Designing an antibody Fv against a bacterial helix-turn-helix protein

The target is a bacterial helix-turn-helix protein: MELTSIGKNIRKFRHALSLRLEDLAEKAGLSVNYVGALERGEKFPSLGSFILIANALEVSADLLLADVLTAGYTVKESLLAEKLDGLSVPQRNQVYTVLDALLQTIQ

The starting Fv, numbered sequentially along each chain: VH: QITLKESGPTLVKPTQTLTLTCTVSGFSGSYAVDNWIRQPPGKALEWLGVIGPLGSTKYNAAFMSRLTITKDNSKNQVVLTMNNMDPVDTATYYCARIILSPSSGLYFYWGQGTLVTVSS VL: DIQMTQSPSSLSASVGDRVTITCKASQDTEKYLAWYQQKPGKAPKLLIYDADTRATGVPDRFSGSGYGTDFTFTISSLQPEDIATYFCQQSNKSPLTFGQGTKLEIK

Structure prediction before any mutation:
């Protein structure tokens, strides 16, 4: 059982949506056995299969990859990015300045 | 700090349509899975259904003919619509949000609930 | 639908006692079983998920075990603040279903 973090996240998000394994497989257009193997970490998804699963789960790729990427996002970071989207460049820069100062004091 | 608040009528007549709105402050619904769950007086909780981050739904088959869940992520609101109410539908109705996070287990955040009474 | 049956329906115990509640499913739920605490007039609070995993911030005295159809929830040393109704919930199959609850009182 290797590469289980992607599979654990697939299973976690599938359960959050109250989907059976068969339901996710149908939504993704993949076989039940294959999706099961992915969830258990017995197989690594192809890029195509990964995209189909992420879309069926309605999650961004970074939520599925967060434990394997060195530059991955968390849900908290994604929410911050959403709040910043509506800001002007000067406003966004002001937020970054405050965050940088705060991080330095926490050091 | 995420908070959920259910709002809507507390008294509904039989055959009428119930509409409840869950207003969430804090995390965006774009990263959340939202549930409606009810508890009839003195009875077990009953799961009504779930809506995903982008609006896909799964409903309890016992209610799906008269149940609709929608969400508006721009207002961070989740709406329950339930047609043809009957006195047996009297219950406390809860919204509950799961924030999708890879780093921890499921996070259920519950509203305080609202009692809906169905009677003449 | 999977029926969840709890035992006992009510329980009275002293501070410091070990308390055990069981939950039986009518069909296999694998490990997808959660335990909740609900105090009067309050929303449920998740204590245990995946049969045996404590949710974040839940004290060590709460534990769960089991797989398939037979599950056990234990409070190792009852505290005054543990007065509540406890119930199980399965998420292996839709619809999600809940046990009827066990009301716990302190003598």

All structures and binding effects described here are predicted by computation, and none has been measured.

Step 1. The variant with heavy-chain Gly55Pro and light-chain Tyr32Lys is predicted to bind far more weakly than its parent, the starting design, which is kept. In the parent, the Gly55 backbone hydrogen-bonds to target Glu58, and Tyr32 rests against target His15. The variant cannot be placed reliably on the target. Proline lacks a backbone NH and lysine lacks an aromatic ring, so either substitution could be responsible.

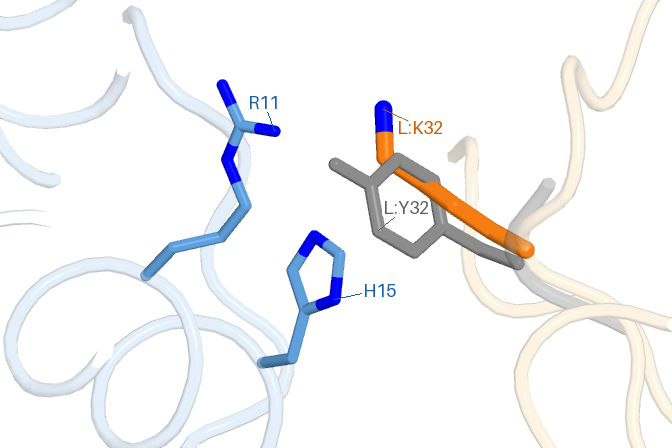
Light-chain Tyr32Lys laid onto the parent's pose, with the old side chain gray, the new one orange, and target Arg11 and His15 blue. Dashes in these pictures mark polar contacts in a single prediction; the discussion ignores those that don't recur across predictions.

Step 2. The binder bearing heavy-chain Val33Thr is predicted to stick to the target better than the parent. Valine at this CDR-H1 position lies against target Ala16 and Leu17. Threonine, similar in shape, keeps both contacts and adds a hydrogen bond to the Ala16 backbone, a likely source of the gain. The pose also shifts, and target His15 exchanges light-chain Tyr32 for heavy-chain Leu106 and the light-chain Asn92 backbone. This variant becomes the parent.

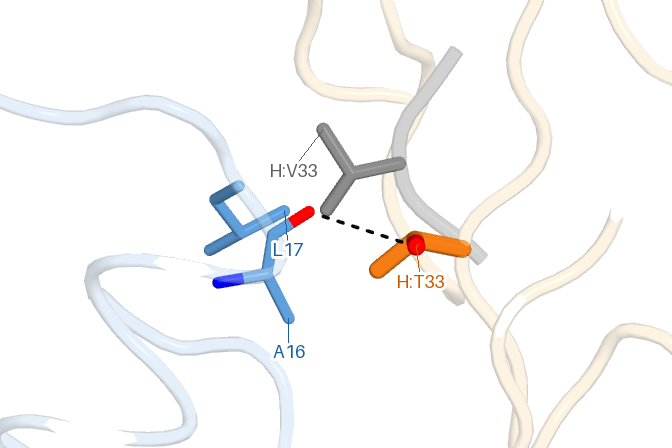
Heavy-chain Val33Thr with target Ala16 and Leu17.

Step 3. Following heavy-chain Ser56Thr, the modelled complex is about as stable as before. This CDR-H2 serine already hydrogen-bonds to target Lys27 and Glu58, reaching the latter through its backbone too. Threonine preserves those bonds and adds packing against Lys27, apparently to little effect. The parent stays.

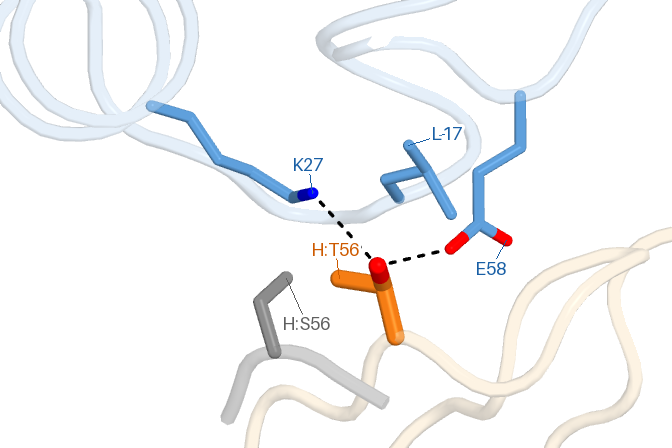
Heavy-chain Ser56Thr with target Leu17, Lys27 and Glu58.

Step 4. With light-chain Asn92Asp, the binder is computed to perform like the parent. Both residues hydrogen-bond to target His15 through the CDR-L3 backbone, which may explain the tolerance. Aspartate also leans on His15, heavy-chain Ile98 meets target Ala16, and light-chain Ser94 bonds to the backbone of target Ser18. These additions bring no clear benefit, and the substitution is set aside.

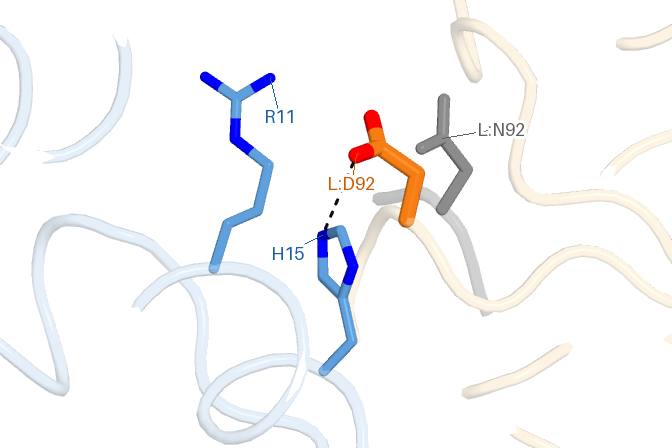
Light-chain Asn92Asp with target Arg11 and His15.

Step 5. The variant combining heavy-chain Ser56Thr and light-chain Asn92Asp is expected to bind on par with the parent. Thr56 retains serine's hydrogen bonds while fitting against target Lys27 and Glu58, and Asp92 retains the backbone bond to target His15. Two individually neutral substitutions remain neutral together, so the parent is unchanged.

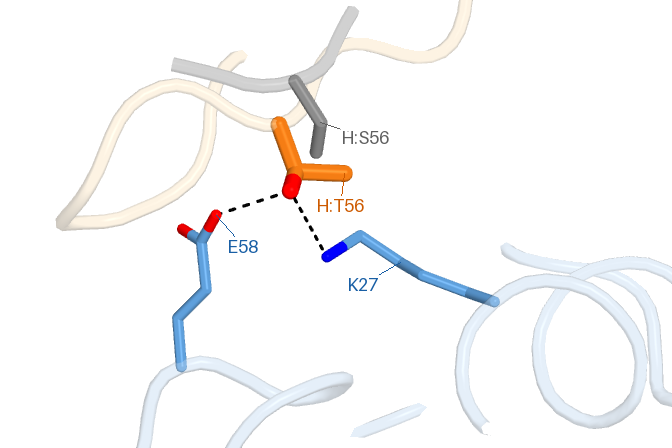
Heavy-chain Ser56Thr with target Lys27 and Glu58, the parent laid onto the new pose.

Step 6. The binder bearing heavy-chain Ser56Thr and light-chain Asp52Ser is predicted to hold the target about as well as the parent. Thr56 again adds contact with target Lys27. Position 52, in CDR-L2, has no lasting target contact as either residue, so its charge probably matters little. Neither substitution is adopted here.

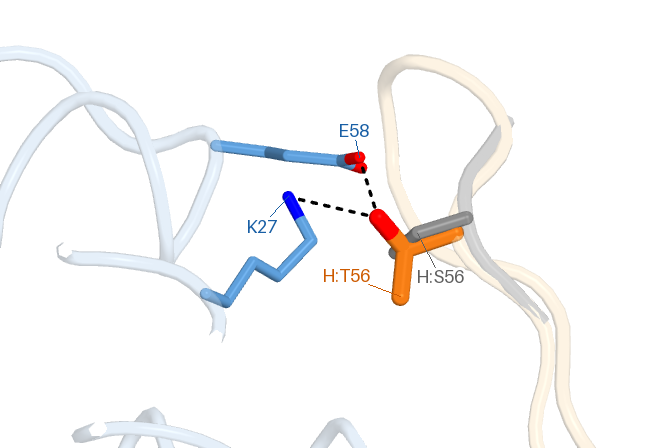
Heavy-chain Ser56Thr beside target Lys27 and Glu58, with the parent overlaid on the new pose.

Step 7. Following heavy-chain Gly55Arg and Ser101Met, the complex is predicted to be less stable. Met101 in CDR-H3 keeps serine's backbone hydrogen bond to target Lys12, whereas Arg55 loses glycine's bond to target Glu58 and only grazes it. Together with step 1, this suggests that CDR-H2 needs glycine's conformational freedom, although neither step isolates position 55. The parent is retained.

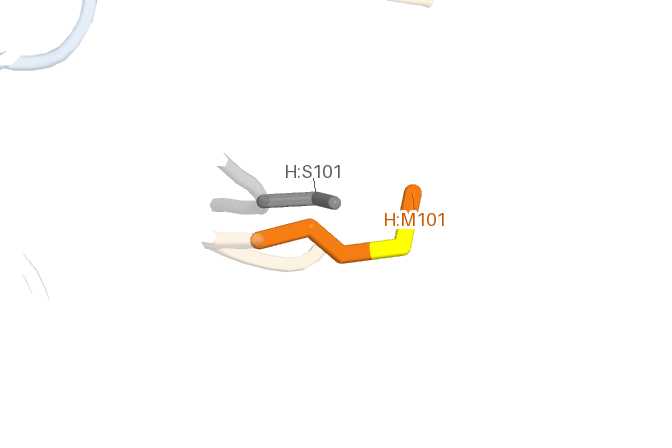
Heavy-chain Ser101Met, with no target residue near enough to draw.

Step 8. With heavy-chain Pro53Met and Leu100Tyr, the binder is expected to underperform the parent. Pro53 sits against target Glu58, while methionine makes a backbone hydrogen bond to it instead. Leu100 touches target Phe13, and the larger tyrosine also reaches Lys12 and Leu63. However, the pose shifts, breaking the heavy-chain Gly55 bond to Glu58 and parting heavy-chain Pro102 from target Ala66. The new contacts may not repay that disruption, and both substitutions are dropped.

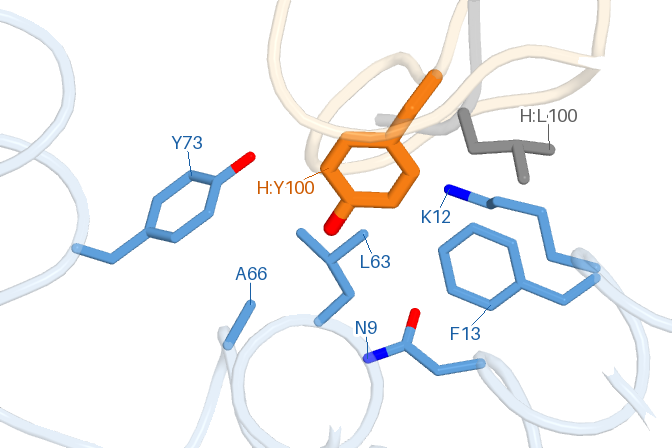
Heavy-chain Leu100Tyr among target residues including Lys12, Phe13, Leu63 and Ala66, the parent laid onto the new pose.

Step 9. The heavy-chain Leu54Thr and Pro102His variant is predicted to show weaker binding than the parent. Thr54 keeps leucine's contacts with target Glu58 and adds a hydrogen bond. His102 keeps the backbone bond to target Lys12 but gives up proline's contact with Ala66, and in the shifted pose heavy-chain Ser101 releases Lys12. Losing proline's compact, rigid ring may be the cost, but the two effects cannot be separated. The parent stands.

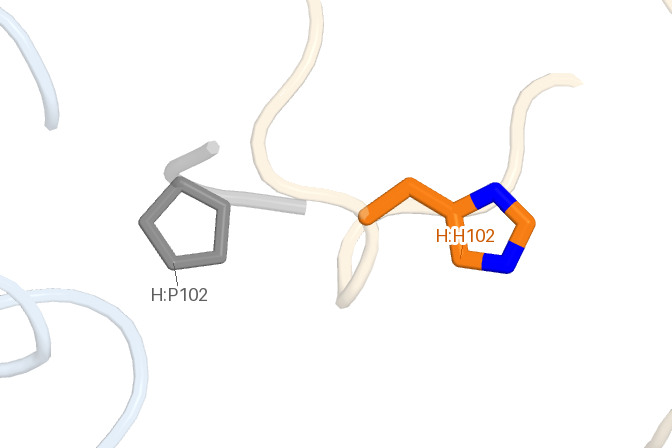
Heavy-chain Pro102His, the parent laid onto the new pose, with no target residue near enough to draw.

Step 10. The binder bearing heavy-chain Leu100Thr and light-chain Ser91Gly is modelled as sticking less well than the parent. The smaller, polar Thr100 leaves target Phe13 for Lys12, and Gly91 loses serine's faint contact with target His15. As the pose moves, heavy-chain Thr33 loses its hold on target Ala16. Steps 8 and 10 both suggest that leucine suits the surface at Phe13, though each includes a second substitution. The pair is discarded.

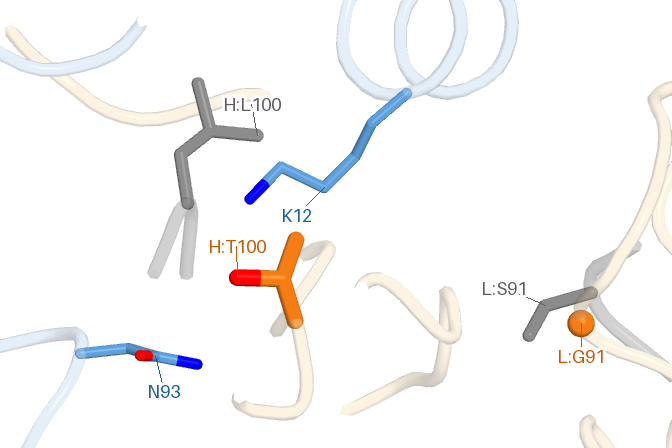
Heavy-chain Leu100Thr and light-chain Ser91Gly with target Lys12 and Asn93, the parent laid onto the new pose.

Step 11. Following heavy-chain Ser56Thr and light-chain Leu96Pro, the computed complex is more stable. Thr56 adds its familiar contact with target Lys27. In CDR-L3, Leu96 brushes target His15, while proline brushes Ser18. Heavy-chain Lys58, Ile98 and Pro102 gain contacts with target Leu19, Ala16 and Leu63, respectively. Since Ser56Thr alone is neutral on this parent, the gain appears to require Pro96, which may act by shaping its loop. Both substitutions enter the new parent.

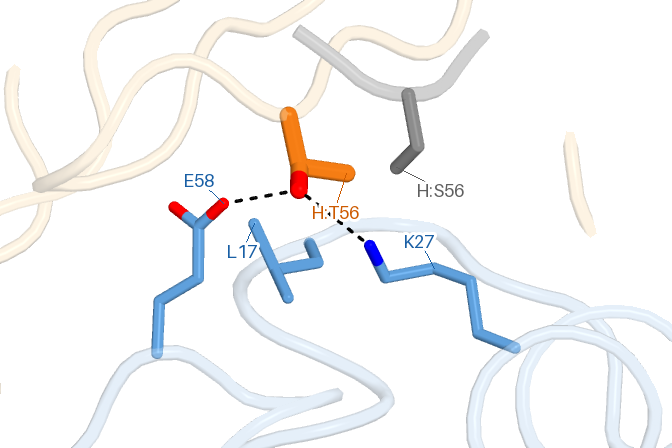
Heavy-chain Ser56Thr beside target Leu17, Lys27 and Glu58.

Step 12. With light-chain Ser91Gln, the binder is predicted to perform like the parent. Serine scarcely reaches target His15, whereas glutamine hydrogen-bonds to it through both backbone and side chain. Interface hydrogen bonds replace bonds to water, which may be why these yield no net gain. Serine stays.

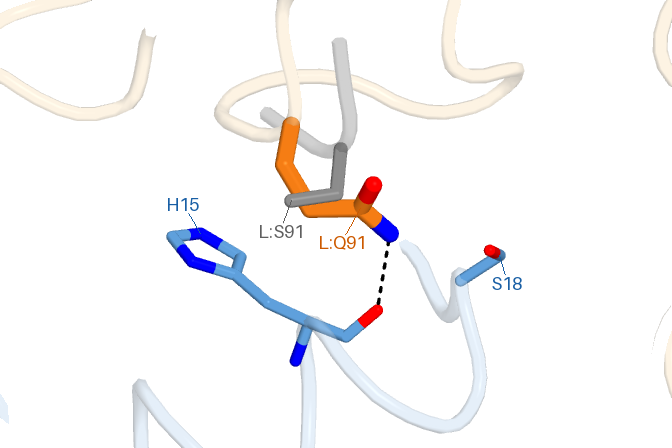
Light-chain Ser91Gln with target His15 and Ser18.

Step 13. The heavy-chain Leu106Ala variant is expected to bind on par with the parent. This CDR-H3 leucine lies against target Lys12 and Ala16, and alanine keeps neither contact. The pose shifts, heavy-chain Pro102 leaves target Leu63 and Ala66, and heavy-chain Tyr31 engages target Phe13, Val59 and the Leu57 backbone. Gains and losses seem to cancel, and the parent keeps leucine.

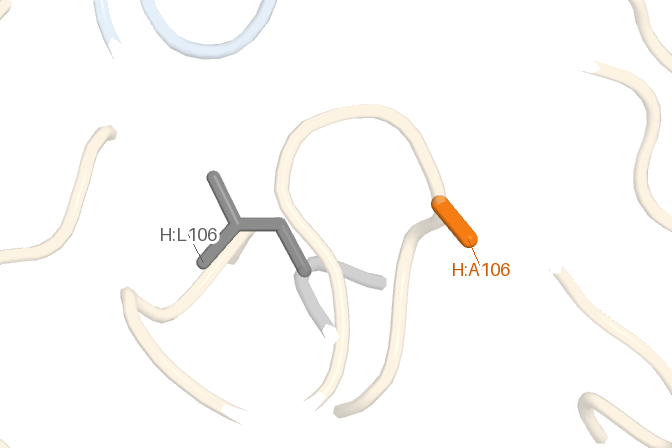
Heavy-chain Leu106Ala, the parent laid onto the new pose, with no target residue within drawing range.

Step 14. The binder bearing heavy-chain Ser30Gly and light-chain Asn92Asp is expected to stick better than the parent. Position 30 has no persistent target contact before or after, while Asp92 turns a marginal contact with target His15 into a hydrogen bond. In a shifted pose, heavy-chain Tyr31 settles against target Phe13 and Val59 and bonds to the Leu57 backbone, as heavy-chain Ser101 and Pro102 lose their bonds to target Lys12. Glycine may help its neighbor Tyr31 into place, and Asn92Asp is neutral on an earlier parent, but neither is tested alone on this one. Both are carried forward.

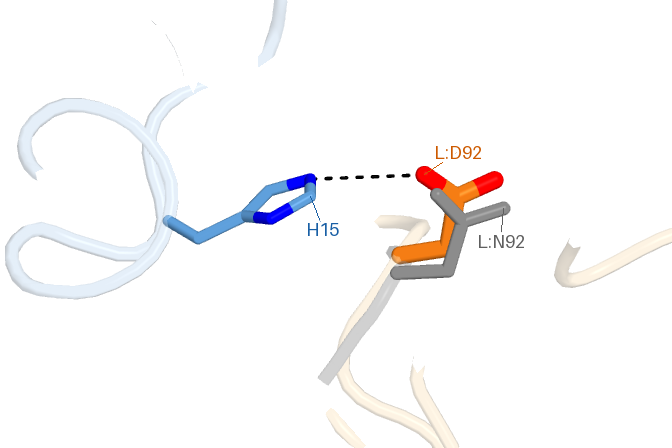
Light-chain Asn92Asp with target His15.

Step 15. Following light-chain Ser94Leu, the modelled complex is far less stable. Serine hydrogen-bonds to the backbone of target Ser18, in a loop. Leucine presses against target Ser18 and Arg20 but has no hydroxyl to supply that bond. Light-chain Asp92 also loses its bond to target His15, and heavy-chain Thr56 and Lys58 lose packing against target Lys27 and Leu19. A bulky nonpolar group seems to fit this polar spot poorly and unsettle the wider interface. The parent is kept.

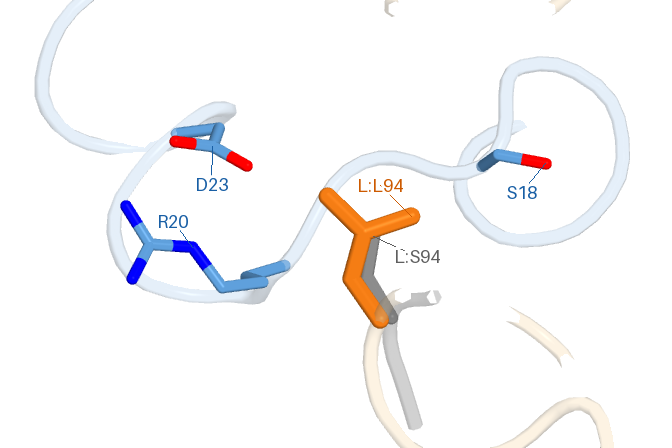
Light-chain Ser94Leu with target Ser18, Arg20 and Asp23.

Step 16. With heavy-chain Ile98Tyr and light-chain Asp92Leu, the binder is computed to underperform the parent. Tyr98 makes fuller contact with target Ala16 than isoleucine does. Leu92 forfeits the hydrogen bond to target His15 and only skims it and Arg11, while light-chain Tyr32 comes away from Arg11. The light-chain losses are a plausible cause, though tyrosine's bulk may contribute. Neither substitution is kept.

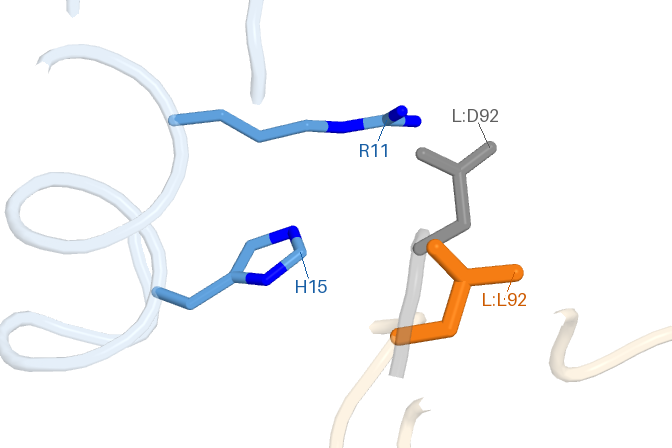
Light-chain Asp92Leu with target Arg11 and His15.

Step 17. The heavy-chain Ile98Arg variant is expected to show binding on par with the parent. Arginine rests on target Ala16, which isoleucine hardly reaches, and the pose shifts. The position evidently accepts a larger side chain, which points tentatively toward Asp92Leu as the liability in step 16. The parent keeps isoleucine.

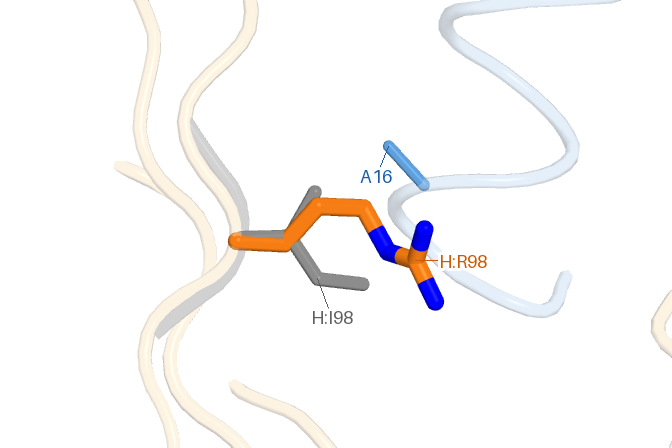
Heavy-chain Ile98Arg with target Ala16, the parent laid onto the new pose.

Step 18. The binder bearing heavy-chain Ser101Tyr is predicted to stick about as well as the parent. Ser101 has no stable target contact in this parent, and tyrosine finds none despite a shift in pose. The side chain appears to matter little here, and the substitution is not adopted.

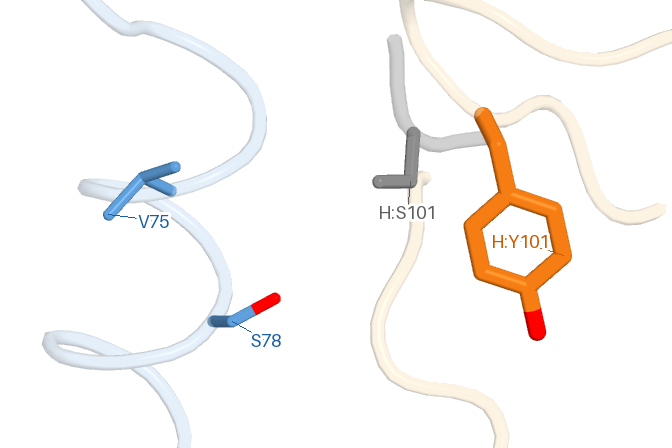
Heavy-chain Ser101Tyr with target Val75 and Ser78.

The best design overall comes from step 14. It carries heavy-chain Ser30Gly, Val33Thr and Ser56Thr with light-chain Asn92Asp and Leu96Pro. It is predicted to bind far better than the starting Fv, and its interface is modelled with confidence.

Its sequence is: VH: QITLKESGPTLVKPTQTLTLTCTVSGFSGGYATDNWIRQPPGKALEWLGVIGPLGTTKYNAAFMSRLTITKDNSKNQVVLTMNNMDPVDTATYYCARIILSPSSGLYFYWGQGTLVTVSS VL: DIQMTQSPSSLSASVGDRVTITCKASQDTEKYLAWYQQKPGKAPKLLIYDADTRATGVPDRFSGSGYGTDFTFTISSLQPEDIATYFCQQSDKSPPTFGQGTKLEIK

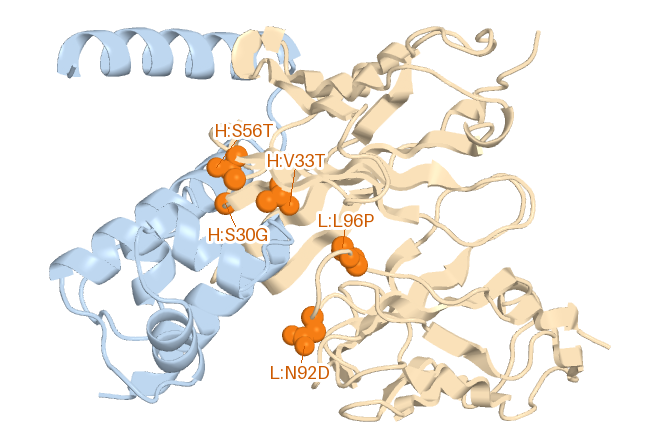
The whole final complex, with the target pale blue, the binder pale orange, and side chains that differ from the start as orange spheres.

The predictions favor a binder that surrounds target Arg11 through Ser18 while also holding target Glu58. In the heavy chain, they favor a small hydroxyl-bearing threonine at position 33 for target Ala16 and Leu17, with aromatic Tyr31 and aliphatic Leu100 covering target Phe13, and Pro102 against target Leu63. Heavy-chain Pro53 through Thr56 cradle Glu58, largely through backbone hydrogen bonds, with glycine apparently preferred at 55 and serine or threonine suitable at 56. Heavy-chain Lys58 supplies a positive charge for target Asp23, though no step tests it.

In the light chain, the predictions favor a small polar serine at 94 for the backbone of target Ser18, proline at 96 beside it, and probably a hydrogen-bonding residue such as aspartate at 92 for target His15. The clearest thing to avoid is a bulky hydrophobic residue like leucine at light-chain 94. Paired substitutions also caution, less firmly, against replacing heavy-chain Pro53, Leu54, Gly55, Leu100 or Pro102, or light-chain Tyr32. Extra contacts alone often leave predicted binding unchanged, so the favored changes are modest ones that preserve the hydrogen bonds to target Ala16, Ser18 and Glu58.